# A nanobody against the helical face of a TfoX domain protein

A protein surface that mixes greasy and charged side chains poses a chemical problem: a binder must cover the former without stripping water from the latter and offering nothing in return. Here that surface is a largely helical site on a TfoX N-terminal domain-containing protein from Micromonosporaceae. All structures and binding outcomes below are computed, and none has been tested by experiment.

Target sequence: MPSRKVSTPQWEQLLAAVQDLHPEVTSGAMFGMPCAKAGGKAFMGSFDGGAVFKLDEPTRGQALSLAGSELFDPSGGRPMREWIVVGVHHQDRWITFAQAALDKVRPA

Starting nanobody: QVQLVESGGGLVQAGGSLRLSCAASGSISIILLMGWYRQAPGKQRDFLAVILLSGITFYADSVKGRFTISRDNAKNTAYLQMNSLKVEDTAVYYCAAIARRRPSSAYWGQGTQVTVSS

This is the structural model for those sequences.
């Protein structure tokens, strides 16, 4: 099976916009998945042609309500309930989820 | 395409208040978020506040409780109410916006100077 954890042009564009707005954000990897980090904590990543975001309510519910969104389950076992995969057909929404995810991991 | 113009900067005494405005004009699609940033000489640009189209807001810890972001969607304008200003708030303040048509590329204003004297 091809890897579901690859960078895409759409992911790279999202990462660039987030870094332009928030220079402290760095790129990295989480279990082989390209991701963005703040303060060493991953908050979004490139998965399955889409993007995955670590979200709290109410934004988690908003992300899940979008058609084709799903809980992040990279191993096919137990889904990670805070992480929502949002497909590329909703990429115009990604920046808003990225901002919310960044706020969740930014130090208080 | 889209132009952002900040206004409302100036000189203010410590403890005072200022209200910044950022008006977006041009070929505007829906604006997904608007935010405020600042840069002091010799420092990196700092995030201050952002407001989403939904009205949800996020703030940097350094300004929580003192600064309030708001937006008027009909006017494509964001505001930053800055209270209890400190000398450390002295910087050029920039507005940024993300439009739905170009969701991966921010538009930036030219900046407005805020100087806080004690």
């Amino acid at each position: 099976m091809p890897s579901r954890k690859v960078s895409t042009p759409q992911w790279e564009q999202l990462l660039a916009a987030v870094q332009d707005l928030h220079p402290e954000v760095t790129s990295g990897a989480m279990f082989g998945m390209p991701c963005a980090k703040a303060g060493g904590k991953a908050f979004m990543g490139s998965f399955d042609g889409g993007a995955v975001f670590k979200l709290d309510e109410p934004t988690r519910g908003q992300a899940l309500s979008l058609a084709g969104s799903e809980l992040f389950d990279p191993s096919g076992g137990r889904p990670m309930r805070e992480w929502i995969v949002v497909g590329v057909h909703h990429q115009d929404r990604w920046i808003t989820f990225a901002q919310a995810a960044l706020d969740k991991v930014r130090p208080a | 395409q889209v132009q952002l113009v900040e206004s409302g900067g100036g000189l203010v005494q410590a403890g005072g208040s200022l209200r910044l405005s950022c008006a977006a004009s041009g070929s505007i699609s829906i604006i997904l978020l608007m935010g405020w940033y600042r840069q002091a000489p010799g420092k990196q640009r700092d995030f201050l506040a952002v407001i989403l189209l939904s009205g949800i807001t996020f703030y940097a810890d350094s300004v929580k409780g003192r600064f309030t972001i708001s937006r008027d969607n009909a006017k494509n304008t964001a505001y930053l109410q800055m209270n209890s200003l400190k000398v450390e708030d002295t910087a050029v303040y920039y507005c940024a916006a993300i439009a739905r048509r170009r969701p991966s590329s921010a538009y930036w204003g030219q900046g407005t100077q805020v100087t806080v004297s004690s």

Residues are numbered sequentially along each chain, not by an antibody scheme. At the start, the nanobody's Leu32, Leu33 and Ile98 lie against target Ile95, while its Tyr37, Ile98 and Trp108 cover target Leu21. Binder Arg45 and Arg100 form salt bridges with target Asp20 and Asp92, respectively. Each variant is compared with the baseline, the best design up to that point.

## CDR2 and CDR3 against the helices

What follows from F58Y in CDR2 together with S105G in CDR3? Predicted binding is stronger, and this variant becomes the baseline. Tyr58 rests on target Gln99, Ala100 and Asp103, just as the phenylalanine did. Gly105 makes little contact itself, but its neighbors gain backbone hydrogen bonds, Ser104 to target Ala17 and Ala106 to target Asp20. Binder Leu33 also moves from target Ile95 to Leu21. Glycine may let the loop settle closer to the helix, though neither replacement is tested alone.

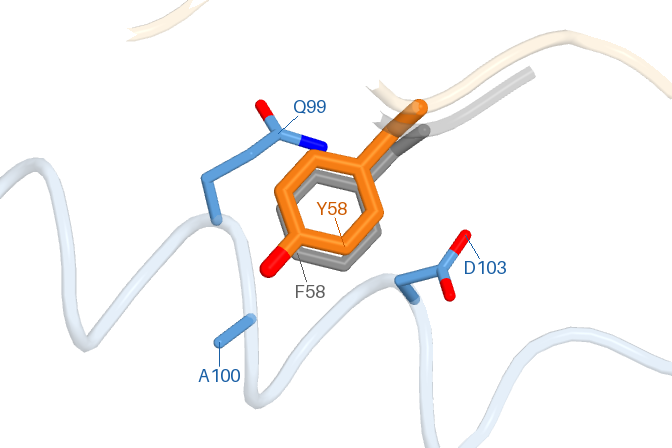
F58Y beside target Gln99, Ala100 and Asp103, with the old side chain in gray, the new one in orange and target residues in blue, as in all the close-ups. Here and below, any dashes link polar atoms that lie close in one sampled model; a bond that most other predictions lack is treated as absent in the text.

How does the complex respond to I98M and R100A, both in CDR3? The pair is predicted to destabilize it severely, leaving no reliable binding arrangement. Ile98 spanned target Leu21 and Ile95, and Arg100 lay against target Asp92. Methionine is more flexible and differently shaped, while alanine gives up both reach and positive charge, so either could be responsible.

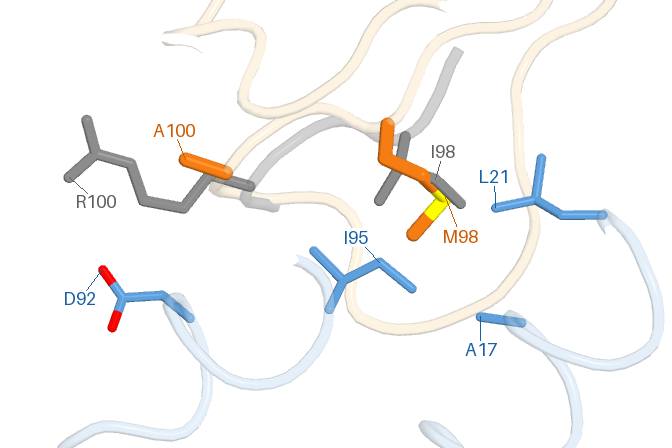
I98M and R100A with target Ala17, Leu21, Asp92 and Ile95.

What does L52D do on its own in CDR2? Predicted binding is essentially unchanged, and the baseline stays. Leucine lay against target Thr96, and aspartate hydrogen-bonds to it instead, consistent with threonine offering both a methyl and a hydroxyl group. Contacts elsewhere are traded: binder Phe47 gains target Gln99, while binder Arg45 loses its hydrogen bond to the backbone of target Asp20.

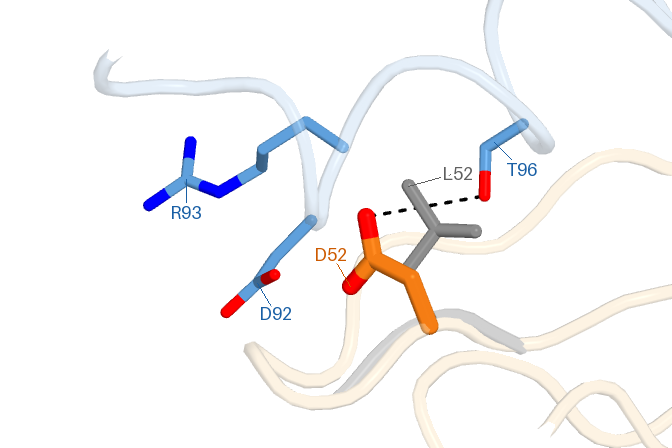
L52D near target Asp92, Arg93 and Thr96, with the old binder laid onto the new pose.

## The hydrophobic patch and its margins

What happens with L33V in CDR1 plus A96Y, I98V and G105L in CDR3? Predicted binding is far weaker, and the model cannot place the nanobody with confidence. Binder Leu33 and Ile98 both covered target Leu21, and valine shortens each. Binder Ala96 and Gly105, which only grazed the target, become bulky. The variant may therefore open gaps in one place while crowding another.

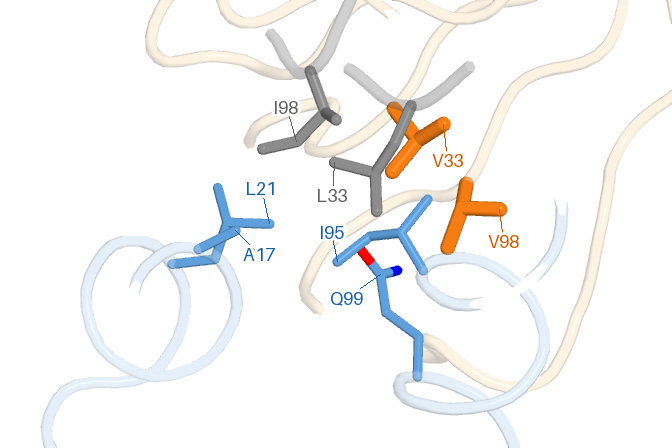
L33V and I98V with target Ala17, Leu21, Ile95 and Gln99.

How do L32I, V50A, R100Y and G105R, spread over the three CDRs, work out? They are predicted to destabilize the complex greatly, and no dependable pose emerges. Leu32 met target Ile95, Val50 met target Gln99, and Arg100 met target Asp92. The first is reshaped, the second trimmed and the third neutralized, while a long arginine replaces the glycine beside target Asp20. Their separate effects cannot be untangled.

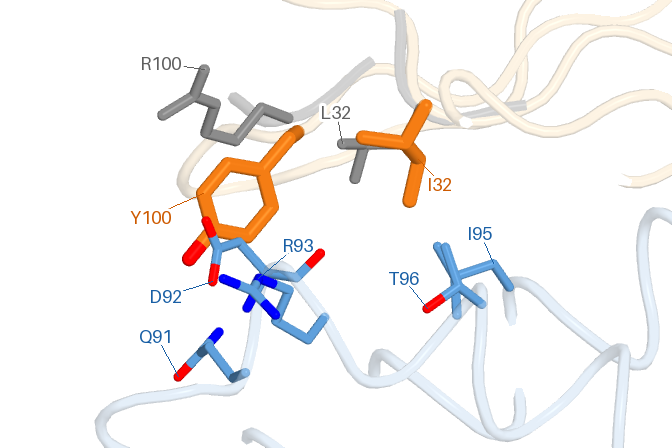
L32I and R100Y near target Gln91, Asp92, Arg93, Ile95 and Thr96, with the variant laid onto the earlier design's pose.

What about Y58N paired with G105R? Predicted binding is again much weaker, with the docking left uncertain. Asparagine lacks the broad ring that covered target Gln99, Ala100 and Asp103. Arginine might in principle pair with target Asp20, but it may not fit where the binder's backbone runs close to the helix.

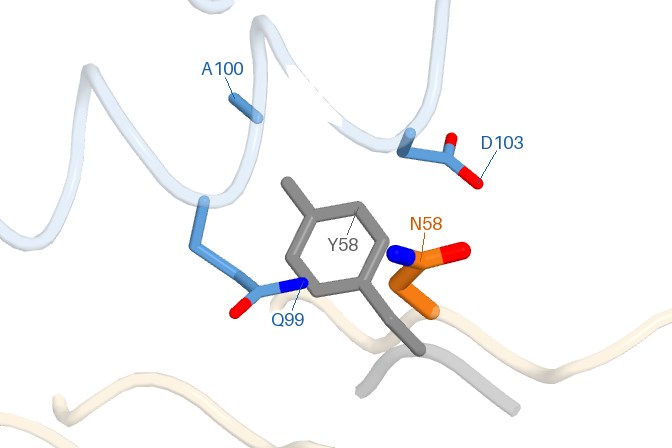
Y58N with target Gln99, Ala100 and Asp103.

What comes of L32M and L33I in CDR1 with L52P and Y58F in CDR2? The set is predicted to destabilize the complex heavily, and no trustworthy pose remains. Phe58 made the same contacts as tyrosine in the starting design, so it is an unlikely sole cause. The other replacements reshape the leucines that met target Ile95, Leu21 and Thr96, and proline may also distort the CDR2 backbone.

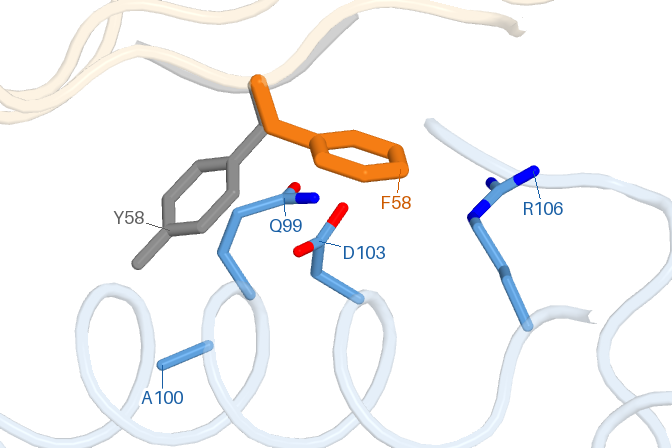
Y58F with target Gln99, Ala100, Asp103 and Arg106, the variant laid onto the earlier design's pose.

## The flanks of the site

How does the nanobody fare with Y58H and the CDR3 replacements P103T, S104T and A106V? Its predicted binding is far weaker. The pose shifts, and His58 meets target Thr96 and Ala100, giving up the tyrosine's contacts with Gln99 and Asp103. Binder Thr103 has no lasting contact, and Thr104 lacks the serine's backbone hydrogen bond to target Ala17. Val106 keeps the bond to target Asp20 and adds packing, but this and new framework hydrogen bonds to target Arg106 apparently do not compensate.

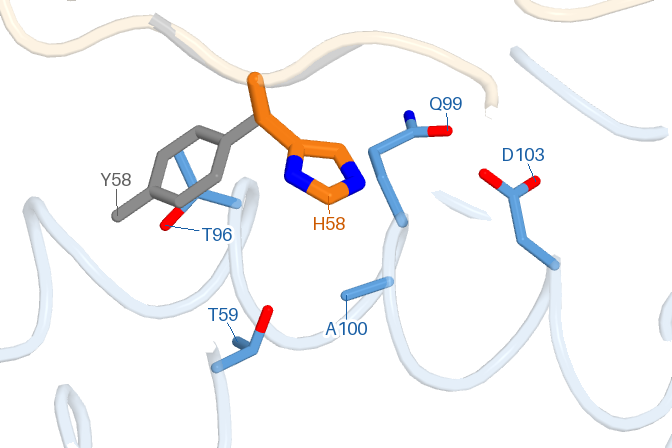
Y58H with target Thr59, Thr96, Gln99, Ala100 and Asp103, the old binder laid onto the new pose.

What is the effect of L32H alone in CDR1? Predicted binding holds about level, so the baseline stands. In a shifted pose, histidine gives up the leucine's contact with target Ile95 to lie against target Asp92 and hydrogen-bond to its backbone. Binder Leu33 leaves target Leu21 and takes over Ile95, which may be why a polar residue is tolerated at position 32.

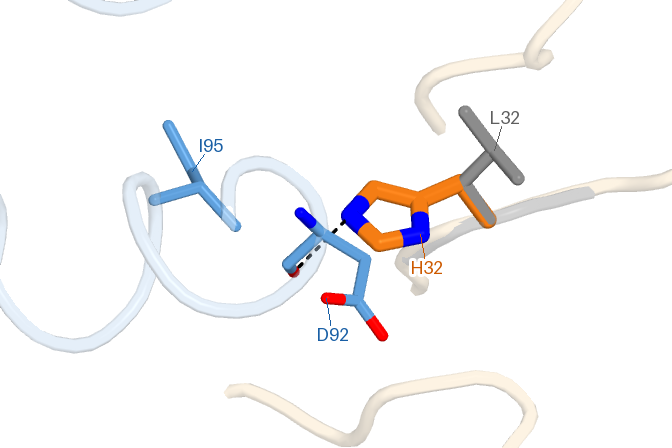
L32H with target Asp92 and Ile95, the old binder laid onto the new pose.

Where do L52R and G105N lead? Predicted binding becomes much weaker, with no well-defined complex. Leucine and aspartate both fitted beside target Thr96, whereas arginine is longer and could be repelled by target Arg93 nearby. Asparagine also adds bulk beside target Ala17 and Asp20, so the cause remains open.

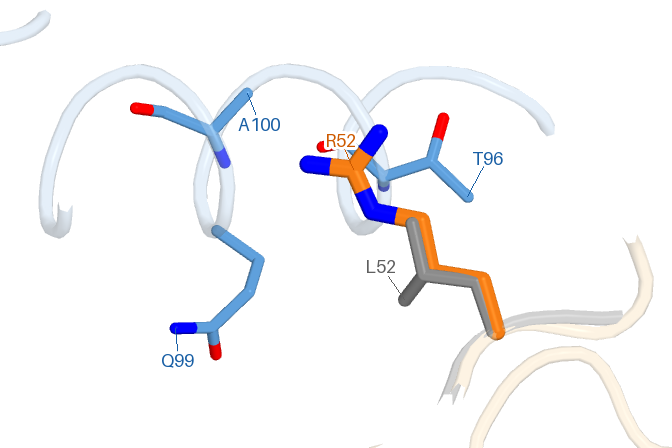
L52R with target Thr96, Gln99 and Ala100, the variant laid onto the earlier design's pose.

What results from L32F combined with S104G, G105I and A106R? These replacements are predicted to destabilize the complex sharply, and the pose is unresolved. Phenylalanine enlarges the side chain that met target Ile95. The rest rewrite the CDR3 segment whose backbone bonded to target Ala17 and Asp20, and isoleucine and arginine may crowd it off the helix. Every variant that replaces Gly105 does badly, although each carries other replacements too.

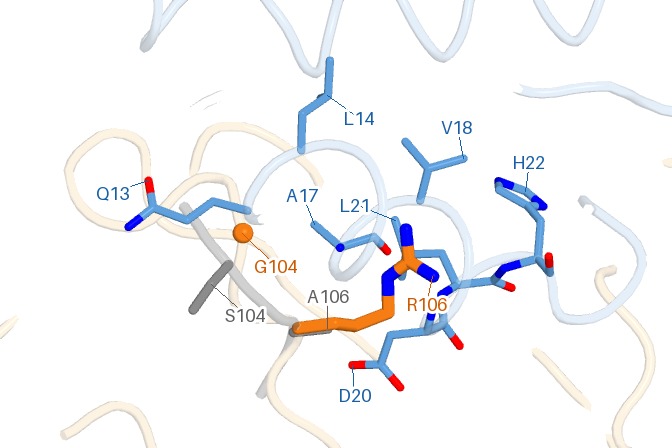
A106R and S104G with target Gln13, Leu14, Ala17, Val18, Asp20, Leu21 and His22, the variant laid onto the earlier design's pose.

## The loop tips

What does R101S in CDR3 change? It is predicted to stabilize the complex, and the variant becomes the baseline. Neither arginine nor serine keeps a steady contact with the target, so the contacts do not explain the gain. An indirect effect on loop shape or charge is possible.

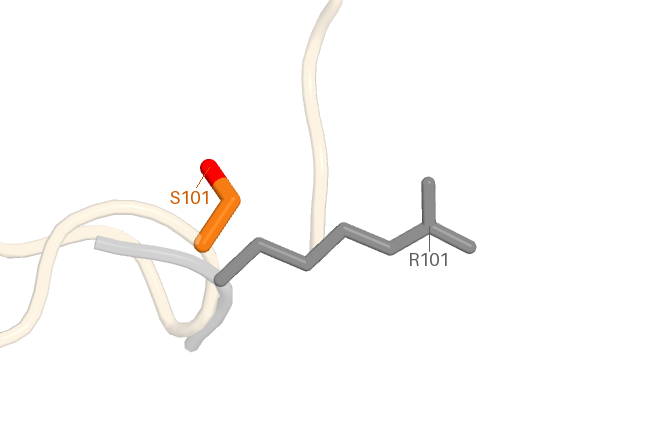
R101S, with no target residue close enough to be drawn.

How do S54G in CDR2 and S104M in CDR3 play out? Predicted binding is stronger, and both are carried forward. Position 54 has no stable contact before or after. Met104 trades the serine's backbone bond to target Ala17 for packing against target Gln13, Leu14, Gln91 and Trp94, a partly greasy recess that suits a long, flexible side chain. Binder Arg45 gains a salt bridge to target Asp20, while the binder's Leu32, Leu33 and Leu52 lose packing. Methionine is a plausible contributor, but glycine's share is unknown.

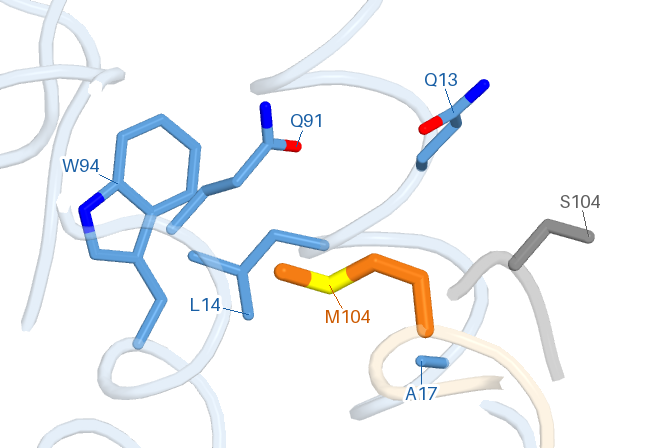
S104M with target Gln13, Leu14, Ala17, Gln91 and Trp94.

## The CDR1 and CDR2 side

What happens when L32R, L52D and I56L arrive with the reversion M104S? Together they are predicted to stabilize the complex, giving a new baseline with a shifted pose. Leu32 and Leu52 had only brushed the target. Now Arg32 forms a salt bridge with target Asp92, and Asp52 forms one with target Arg93 while hydrogen-bonding to Thr96. Leu56 nestles against target Gln62, Arg93, Thr96 and Phe97, where isoleucine had no steady contact, and binder Tyr58 gains a hydrogen bond to target Asp103.

Ser104 gives up the methionine's packing and recovers the backbone bond to target Ala17, while binder Arg45 loses its salt bridge. L52D alone made little difference earlier, so any benefit from it probably depends on its neighbors and the pose. No single replacement can take the credit.

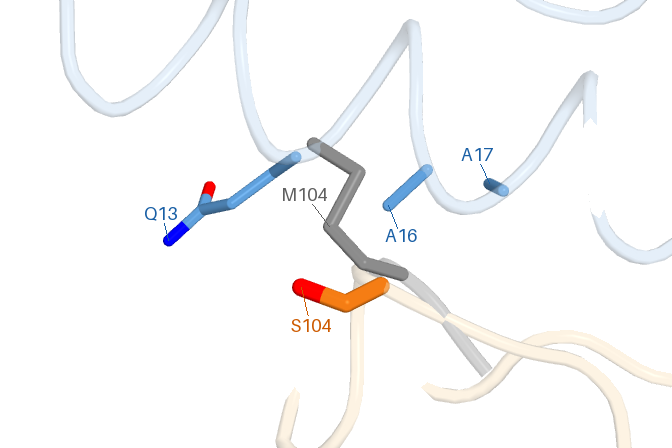
M104S with target Gln13, Ala16 and Ala17, the old binder laid onto the new pose.

What is the result of R32Y with Y58S? Predicted binding is far weaker. Tyr32 still lies against target Asp92 but cannot form the salt bridge. Ser58 merely grazes target Thr96 and Ala100, losing the ring's packing and its hydrogen bond to target Asp103. Binder Asp61 gains a salt bridge to target Lys104 but also approaches the like charge of target Asp103. Both lost interactions plausibly matter.

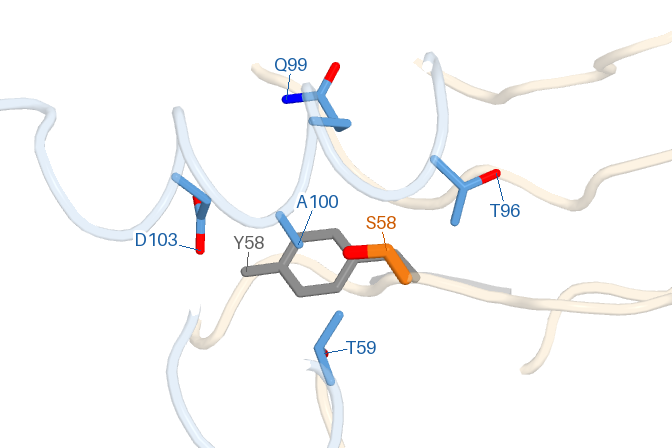
Y58S with target Thr59, Thr96, Gln99, Ala100 and Asp103.

How does CDR2 accommodate D52Y and G54W? The pair is predicted to destabilize the complex strongly, and no credible pose is found. Tyrosine removes the carboxylate that engaged target Arg93 and Thr96, while tryptophan fills a position where glycine only skimmed Arg93. Lost charge pairing and crowding are both reasonable explanations.

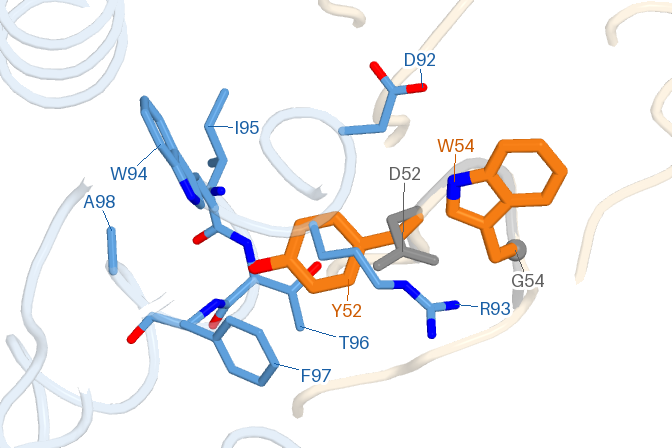
D52Y and G54W with target Asp92, Arg93, Trp94, Ile95, Thr96, Phe97 and Ala98, the variant laid onto the earlier design's pose.

## The whole interface

The best design carries L32R, L52D, S54G, I56L, F58Y, R101S and S105G, with position 104 back at serine. Its modelled interface is confident, and its predicted binding is far stronger than that of the starting nanobody.

Final nanobody: QVQLVESGGGLVQAGGSLRLSCAASGSISIIRLMGWYRQAPGKQRDFLAVIDLGGLTYYADSVKGRFTISRDNAKNTAYLQMNSLKVEDTAVYYCAAIARSRPSGAYWGQGTQVTVSS

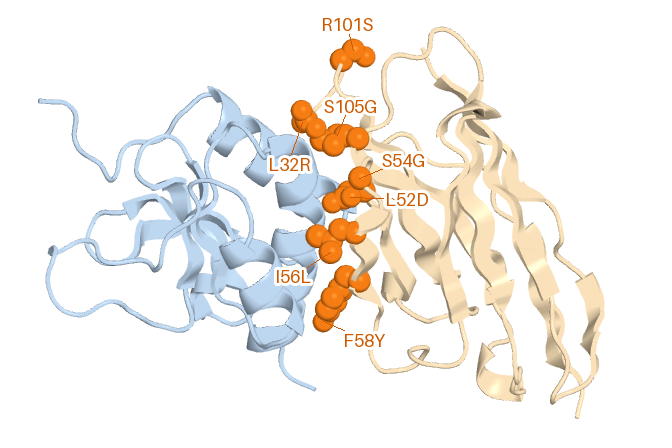
The whole final complex, with the target in pale blue, the binder in pale orange and side chains that differ from the start as orange spheres.

The predictions favor a hydrophobic center bordered by matched charges. Target Leu21 and Ile95 are covered by the binder's aliphatic Leu33 and Ile98 and aromatic Tyr37 and Trp108. Target Asp92 takes positive side chains at binder positions 32 and 100, and target Arg93 and Thr96 take an aspartate at 52. Leucine at 56 reaches target Phe97, and a six-membered aromatic ring at 58 covers target Gln99, Ala100 and Asp103, with tyrosine adding a hydrogen bond.

In CDR3, the predictions favor serine at 101 over arginine, and a compact Ser104, Gly105 and Ala106 segment whose backbone bonds to target Ala17 and Asp20. Methionine at 104 is a workable alternative in a different pose. The patterns to avoid, all inferred from combined replacements, are shrinking the ring at 58, removing the charges facing target Asp92 and Arg93, reshaping Leu33 or Ile98, and adding bulk at binder positions 52, 54 or 105.